The binder covers a stretch of β-strands on an acylphosphatase from an Acholeplasmataceae bacterium, along with adjoining loops and the edge of a helix. This surface mixes hydrophobic side chains with charged and polar ones. All structures and binding changes described here are computational predictions, not laboratory measurements.

Target sequence: MISFINYKIMKKRIDKIVLPTFKDSKKERWAILFEGKVKRVAFRNEALLIAKKLSLVGYVENIKEGVYLEVEGSIDKLNYFLKHILTTKRFRIMVHTLDIIKLKEEKEFIKK

The binder is a nanobody, numbered sequentially along its chain, and it starts as: QVQLQESGGGSVQAGGSLKLSCAASGRTLRFMRIGWFRQAPGQDREFVATITFRGETDYADSVKGRFTISRDNAKNTGYLQMNSLKPEDTAVYYCAAKTSTSGFGLRQIVYWGQGTQVTVSS

Here is the predicted structure of the unmutated complex.
């Protein structure tokens, strides 16, 4: 019940974001390990919602060491995505590892 | 801070094999990309092989099929198995480990080993 209410609040906040105009740029795929002391369910939902709003593809999953995420799209959108995640104070998270890996050309972003 | 130490270099005849090791201390390699590079006298340092922390590999065309990069996270060590060695493979081989710093942005940090000599005689 509380997580359902929190999801609705989160979705409303993200839906209200006015995205800038993004420049056409090279596509990349970023493999990111996040760490921090926040609820992982809320973080994965935030990542899902903002990735979908940006039309990025990939996935997010919990692992032993934190939250692992692969996100693919234009570099300008990837930079926006990462800045959004890192500046959302609800999570108090940081990048532990970021690597650029081969494109996988998936159709959607999913929560695993 | 990561300290990388290569070992396993030496002299071999063409067609022979060597296995290089890259032992890390200070920090775990677990979430770092590991790479091997080489430099022959008078040449620029060139890419040889890389392995991501999830195990995806890539190789320079000149070594594909002959060299195999691997990692053992429990031993905090990367490896380069070199088979069917040619005189052209003669170089100092360097291990590298790549990671990012925390915080905003995409700042990358690369740690380098001291290098190990590989000499392949015809």
């Amino acid at each position: 019940m509380i997580s359902f209410i929190n999801y609705k609040i989160m979705k409303k906040r993200i839906d209200k974001i006015v995205l800038p105009t993004f420049k056409d740029s090279k596509k990349e795929r970023w493999a990111i390990l996040f760490e921090g002391k926040v609820k992982r369910v809320a973080f994965r939902n935030e990542a899902l919602l903002i990735a979908k709003k940006l039309s990025l593809v990939g996935y997010v999953e919990n692992i032993k060491e934190g939250v692992y995420l692969e996100v693919e799209g234009s570099i300008d959108k990837l930079n926006y995505f990462l800045k959004h995640i890192l500046t959302t104070k609800r999570f108090r998270i940081m990048v532990h590892t970021l690597d650029i890996i081969k494109l996988k050309e998936e159709k959607e972003f999913i929560k695993k | 801070q990561v300290q990388l130490q290569e070992s396993g270099g030496g002299s071999v005849q063409a067609g022979g094999s060597l296995k290089l090791s890259c032992a890390a201390s200070g920090r775990t390699l677990r979430f770092m990309r590991i790479g091997w590079f080489r430099q022959a006298p008078g040449q620029d340092r060139e890419f040889v092989a890389t392995i991501t922390f999830r195990g995806e590999t890539d190789y320079a065309d000149s070594v594909k099929g002959r060299f195999t990069i691997s990692r053992d996270n429990a031993k905090n060590t990367g490896y380069l198995q070199m088979n069917s060695l040619k005189p052209e493979d003669t170089a100092v081989y360097y291990c590298a480990a790549k990671t990012s710093t925390s915080g905003f942005g995409l700042r990358q940090i690369v740690y380098w080993g001291q290098g190990t000599q590989v000499t392949v005689s015809s």

All three of its binding loops, CDR1, CDR2 and CDR3, touch the target. Each trial makes one substitution in the working design, meaning the best design so far, and is judged against it.

Problem: Does R33H, in CDR1, confer improved recognition of the target?

Solution: No, predicted recognition worsens. R33 lies against target D99, forms a salt bridge with it and hydrogen-bonds to the backbone of target I100. With histidine, no reliable binding arrangement emerges. A shorter, mostly uncharged side chain probably cannot replace these bonds, so R33 stays.

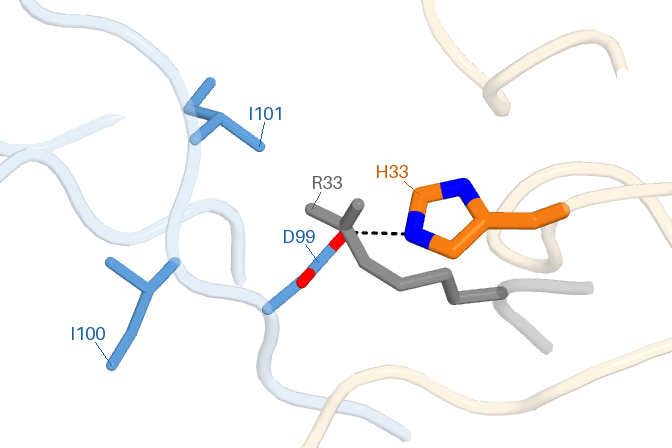
R33H is shown with the old side chain in gray, the new one in orange and target D99, I100 and I101 in blue. These views use one predicted model apiece and draw its polar contacts as dashes; the text follows the consensus of the predictions, so the two can differ.

Problem: Would you expect R54L, in CDR2, to help this binder engage the target?

Solution: No, it is expected to hinder engagement. R54 pairs with the negative charge of target E61 and rests on target Y68. Leucine could offer hydrophobic contact but no salt bridge, which may be why the variant cannot be placed with confidence. R54 is kept.

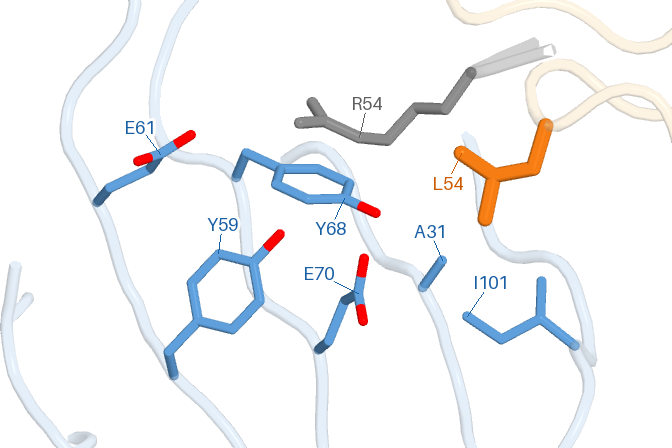
R54L appears with nearby target residues, including Y59, E61, Y68 and E70.

Problem: What happens to binding if we go with S100K, in CDR3?

Solution: Predicted binding gets weaker. The small hydroxyl group of S100 hydrogen-bonds to the backbone of target L98. The lysine variant's position is uncertain, but a long, charged side chain plausibly fits poorly so close to a strand. Serine remains.

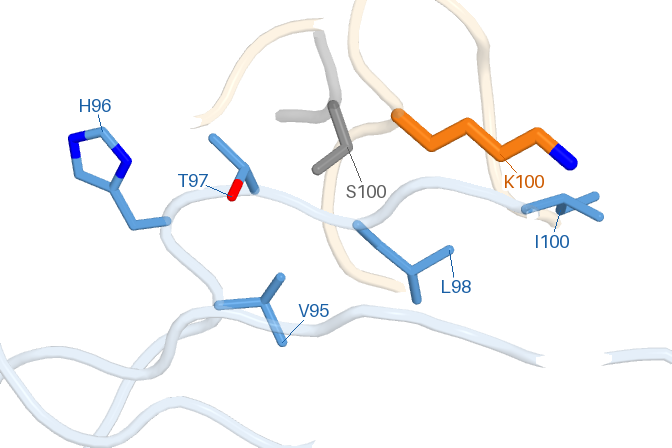
S100K is shown beside target V95, H96, T97, L98 and I100.

Problem: Predict the direction in which F53Y, in CDR2, shifts affinity for the target.

Solution: Downward; computed affinity drops. F53 sits against target Y68 and T97, whereas the variant has no dependable pose. Tyrosine adds only a hydroxyl, which may lack room or a hydrogen-bonding partner here. The substitution is discarded.

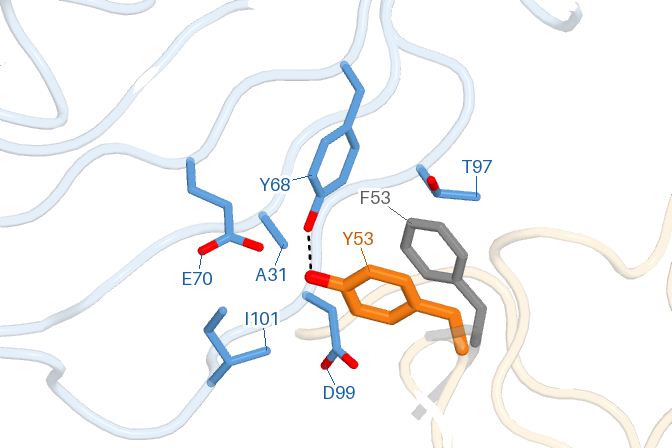
F53Y is drawn among target residues that include Y68, T97 and D99.

Problem: Does R30N, in CDR1, improve recognition of the target?

Solution: No, modelled recognition declines, and R30 is retained. The arginine only grazes target E65, yet with asparagine the binder's placement becomes uncertain. So faint a contact does not explain the result, although longer-range attraction to the glutamate might contribute.

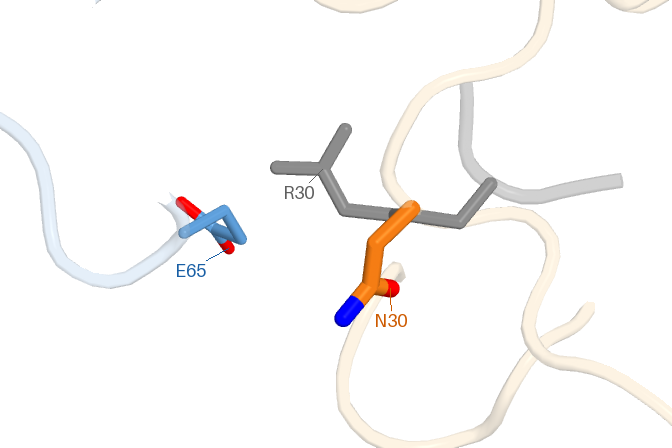
R30N is shown near target E65.

Problem: Would you expect R54S, in CDR2, to help the binder engage?

Solution: No, engagement is predicted to suffer, so arginine stays. Serine cannot form the salt bridge to target E61 and has little surface to lay against target Y68, and no trustworthy pose is found. With leucine and serine both falling short, arginine's charge and reach seem to matter.

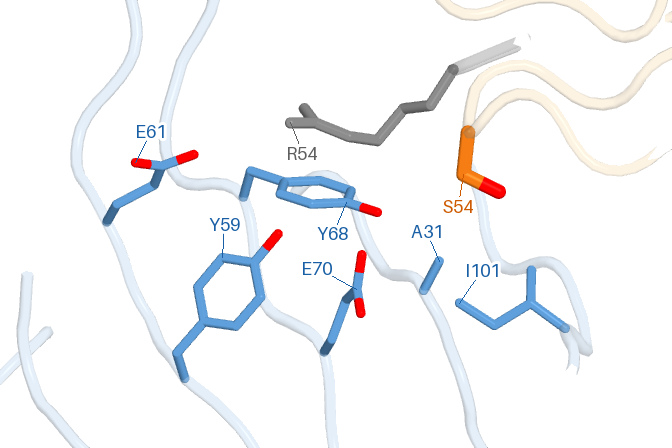
R54S appears with target residues including Y59, E61, Y68 and E70.

Problem: What happens to binding with F31E, in CDR1?

Solution: It is predicted to weaken. F31 touches target L33, E65, H96 and T97, and its backbone hydrogen-bonds to that threonine. The variant's contacts cannot be read reliably, but replacing a broad ring with a negative charge near target E65 probably costs packing and adds repulsion. F31 is kept.

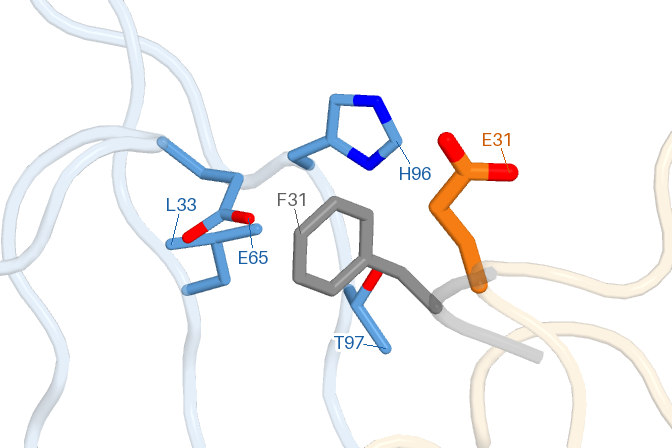
F31E is shown with target L33, E65, H96 and T97.

Problem: In which direction does F53L, in CDR2, shift affinity?

Solution: Downward; affinity is expected to fall, and the binder has no well-defined placement. Leucine is still hydrophobic, but it lacks the flat ring that meets target Y68 and T97. Together with the tyrosine result, this suggests that shape matters as well as hydrophobicity. The starting sequence remains the working design.

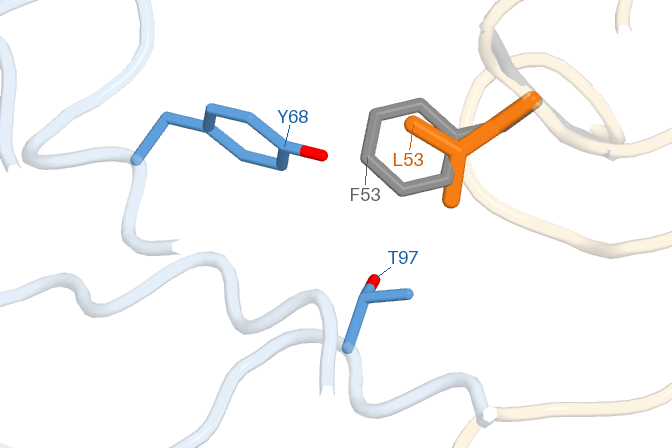
F53L is shown near target Y68 and T97, with the variant laid onto the earlier design's pose.

Problem: Does S102W, in CDR3, confer improved recognition of the target?

Solution: Yes, predicted recognition improves. Serine merely brushes target V95, while tryptophan reaches target W30 on a strand and N79, L82 and L86 on the helix. Its large ring appears to cover a mostly hydrophobic patch that serine leaves unused. Binder S100 and L106 also gain packing against target L98 and I100, respectively, while binder F104 loses target L86. S102W joins the working design.

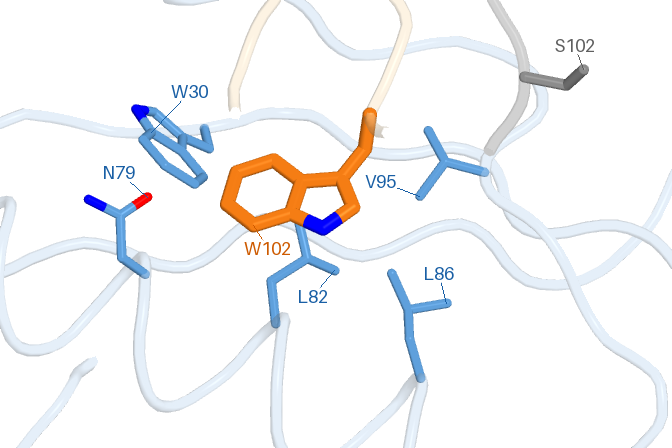
S102W is shown with target W30, N79, L82, L86 and V95, with the old binder laid onto the new pose.

Problem: With W102 in place, would you expect F53Y to help engagement?

Solution: No, it is expected to hinder it. F53 now leans on target Y68 alone, and the tyrosine variant again cannot be positioned reliably. The change in CDR3 does not seem to make the hydroxyl acceptable, so F53 stays.

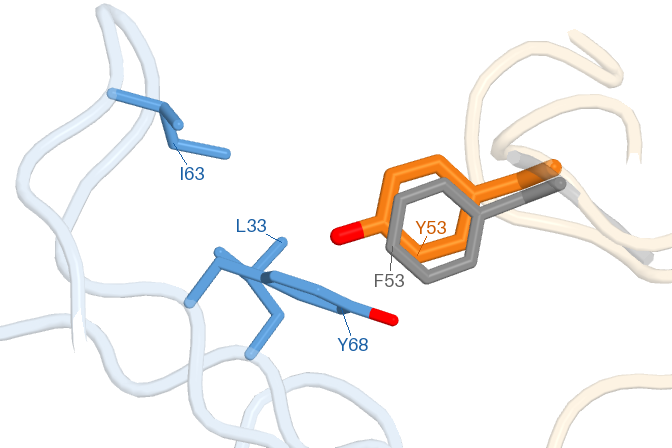
F53Y appears beside target L33, I63 and Y68.

Problem: What happens to binding if we go with F104G, in CDR3?

Solution: Predicted binding improves. Neither F104 in the working design nor the glycine replacing it holds a lasting contact with the target, so contacts do not explain the gain. Glycine may let the loop bend more comfortably. F104G is carried forward.

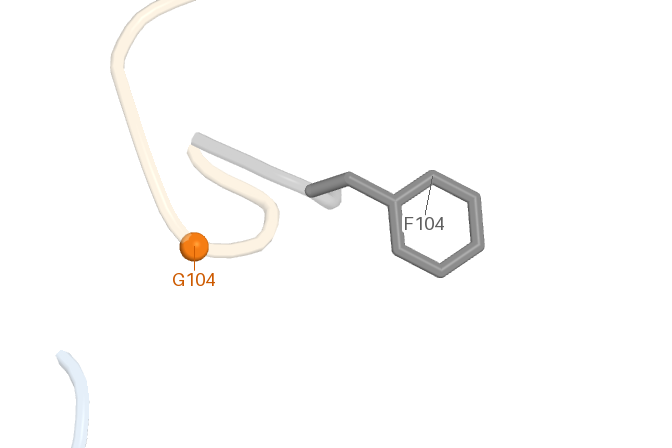
F104G is shown with no target residue close enough to be drawn.

Problem: Predict how F53Y shifts affinity in the design carrying W102 and G104.

Solution: Downward; computed affinity drops sharply. Phenylalanine still rests on target Y68, while tyrosine yields no credible pose. A poorly accommodated hydroxyl remains a reasonable guess, though the contacts do not show why the penalty is larger here. F53 is retained.

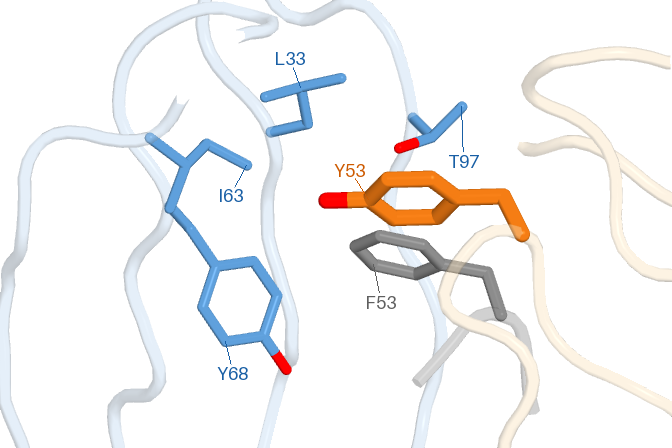
F53Y is drawn with target L33, I63, Y68 and T97.

Problem: Does D58V, in CDR2, improve recognition of the target?

Solution: No, modelled recognition worsens. D58 lies against target K102 and forms a salt bridge with it, whereas valine makes no persistent contact. The binder also shifts. Its R54 loses target E61 and Y68, its F31 trades target E65 for I63 and Y68, and its R27 gains a hydrogen bond to target T97. The aspartate may therefore help hold CDR2 in position, and it is kept.

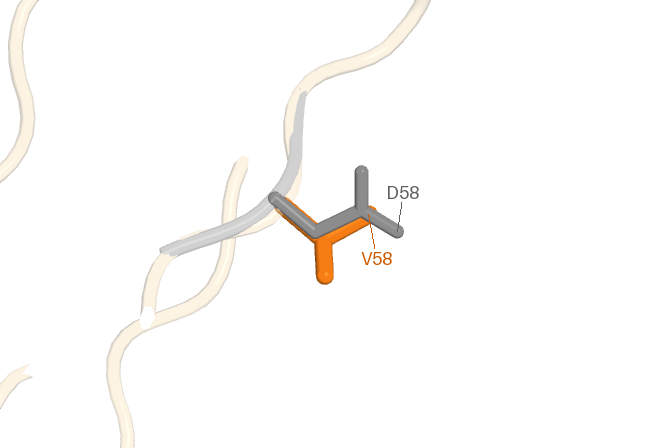
D58V is shown with the old binder laid onto the new pose and no target residue near enough to draw.

Problem: Would you expect W102S, in CDR3, to help this binder engage the target?

Solution: No, predicted engagement is poorer. By now W102 contacts target W30, N79, L82, K83 and L86, and hydrogen-bonds to target N79 and, through its own backbone, to target H96. Serine only skims target M94 and V95. Binder S100 loses its packing and backbone pairing with target L98, and binder L106 exchanges target I100 for V95. Tryptophan seems to anchor the surrounding loop, and it stays.

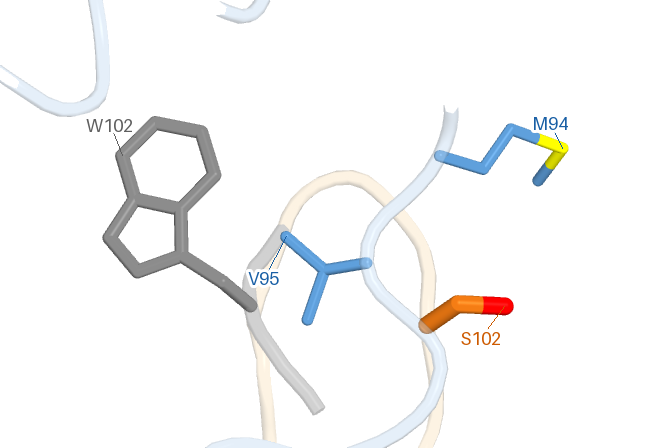
W102S is shown near target M94 and V95, with the old binder laid onto the new pose.

Problem: What happens to binding with L29P, in CDR1?

Solution: It is predicted to improve greatly. Neither leucine nor proline touches the target consistently, but the neighbouring contacts rearrange. Binder M32 gains packing against target A31 and I32. Binder R30 gains target L33 while giving up a salt bridge to target E65, and binder F31 loses target L33 and E65. Proline restricts the backbone and may favor a loop shape that fits the strand better. L29P enters the working design.

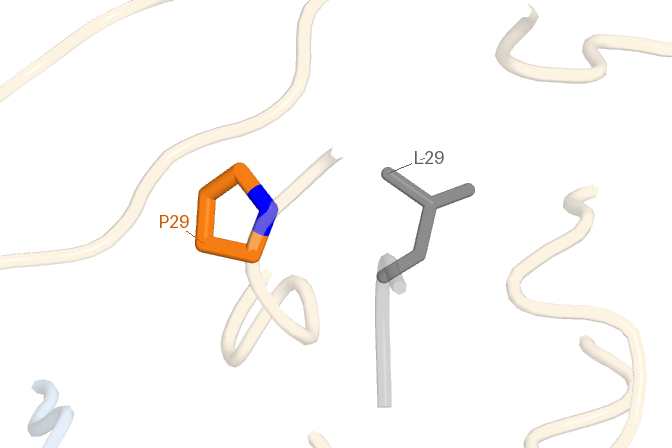
L29P is shown with the old binder laid onto the new pose and no target residue within drawing range.

Problem: Predict the direction in which W102T, in CDR3, shifts affinity.

Solution: Downward; expected affinity falls. Threonine keeps none of tryptophan's contacts with target W30, H96 or the helix. Binder S100 also loses its backbone pairing with target L98, and binder L106 comes away from target L98 and I100. Like serine, threonine is probably too small and polar for this patch, so W102 remains.

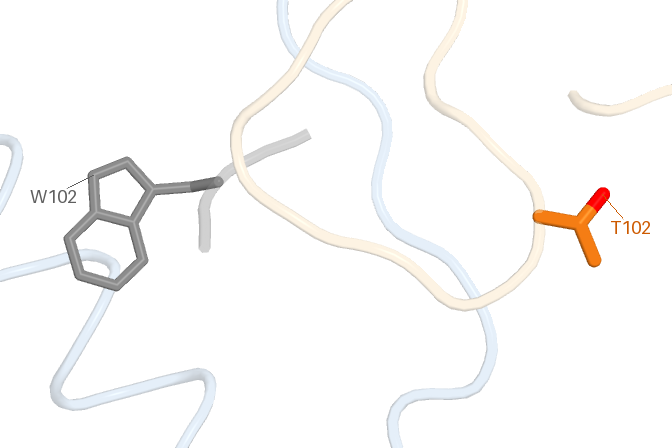
W102T is shown with the old binder laid onto the new pose and no target residue close enough to appear.

The best design overall carries L29P, S102W and F104G. It is predicted to bind far better than the starting design, and its interface is modelled with confidence.

Final sequence: QVQLQESGGGSVQAGGSLKLSCAASGRTPRFMRIGWFRQAPGQDREFVATITFRGETDYADSVKGRFTISRDNAKNTGYLQMNSLKPEDTAVYYCAAKTSTWGGGLRQIVYWGQGTQVTVSS

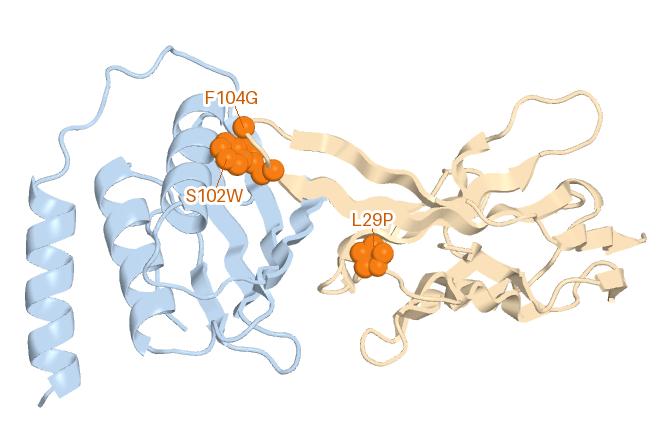
The whole final complex is shown with the target in pale blue, the binder in pale orange and the side chains that differ from the start as orange spheres.

Against this target, the predictions favor a large aromatic side chain at binder position 102, where tryptophan spans target W30 and the helix face from N79 to L86. Nearby, they favor a small residue at 100, where serine pairs backbone to backbone with target L98. Hydrophobic L106, which no trial varies, covers target W30, L98 and I100.

In CDR1 and CDR2, they favor matched charges: binder R33 with target D99, binder R54 with target E61, and aspartate at 58, although its bridge to target K102 is not among the final contacts. Binder R30 ends up paired with target E35, and the untested binder E56 with target K104. Phenylalanine is preferred at 53, where it finally meets target L33, I63, E65 and Y68. Binder M32, also untested, lies across target A31 to L33 and T97 to D99. Proline at 29 and glycine at 104 are favored without lasting contacts of their own, probably through loop shape.

The substitutions to avoid, by these predictions, are those that remove the charge at binder positions 30, 33, 54 or 58, or that place glutamate at 31, tyrosine or leucine at 53, lysine at 100, or a small polar residue at 102.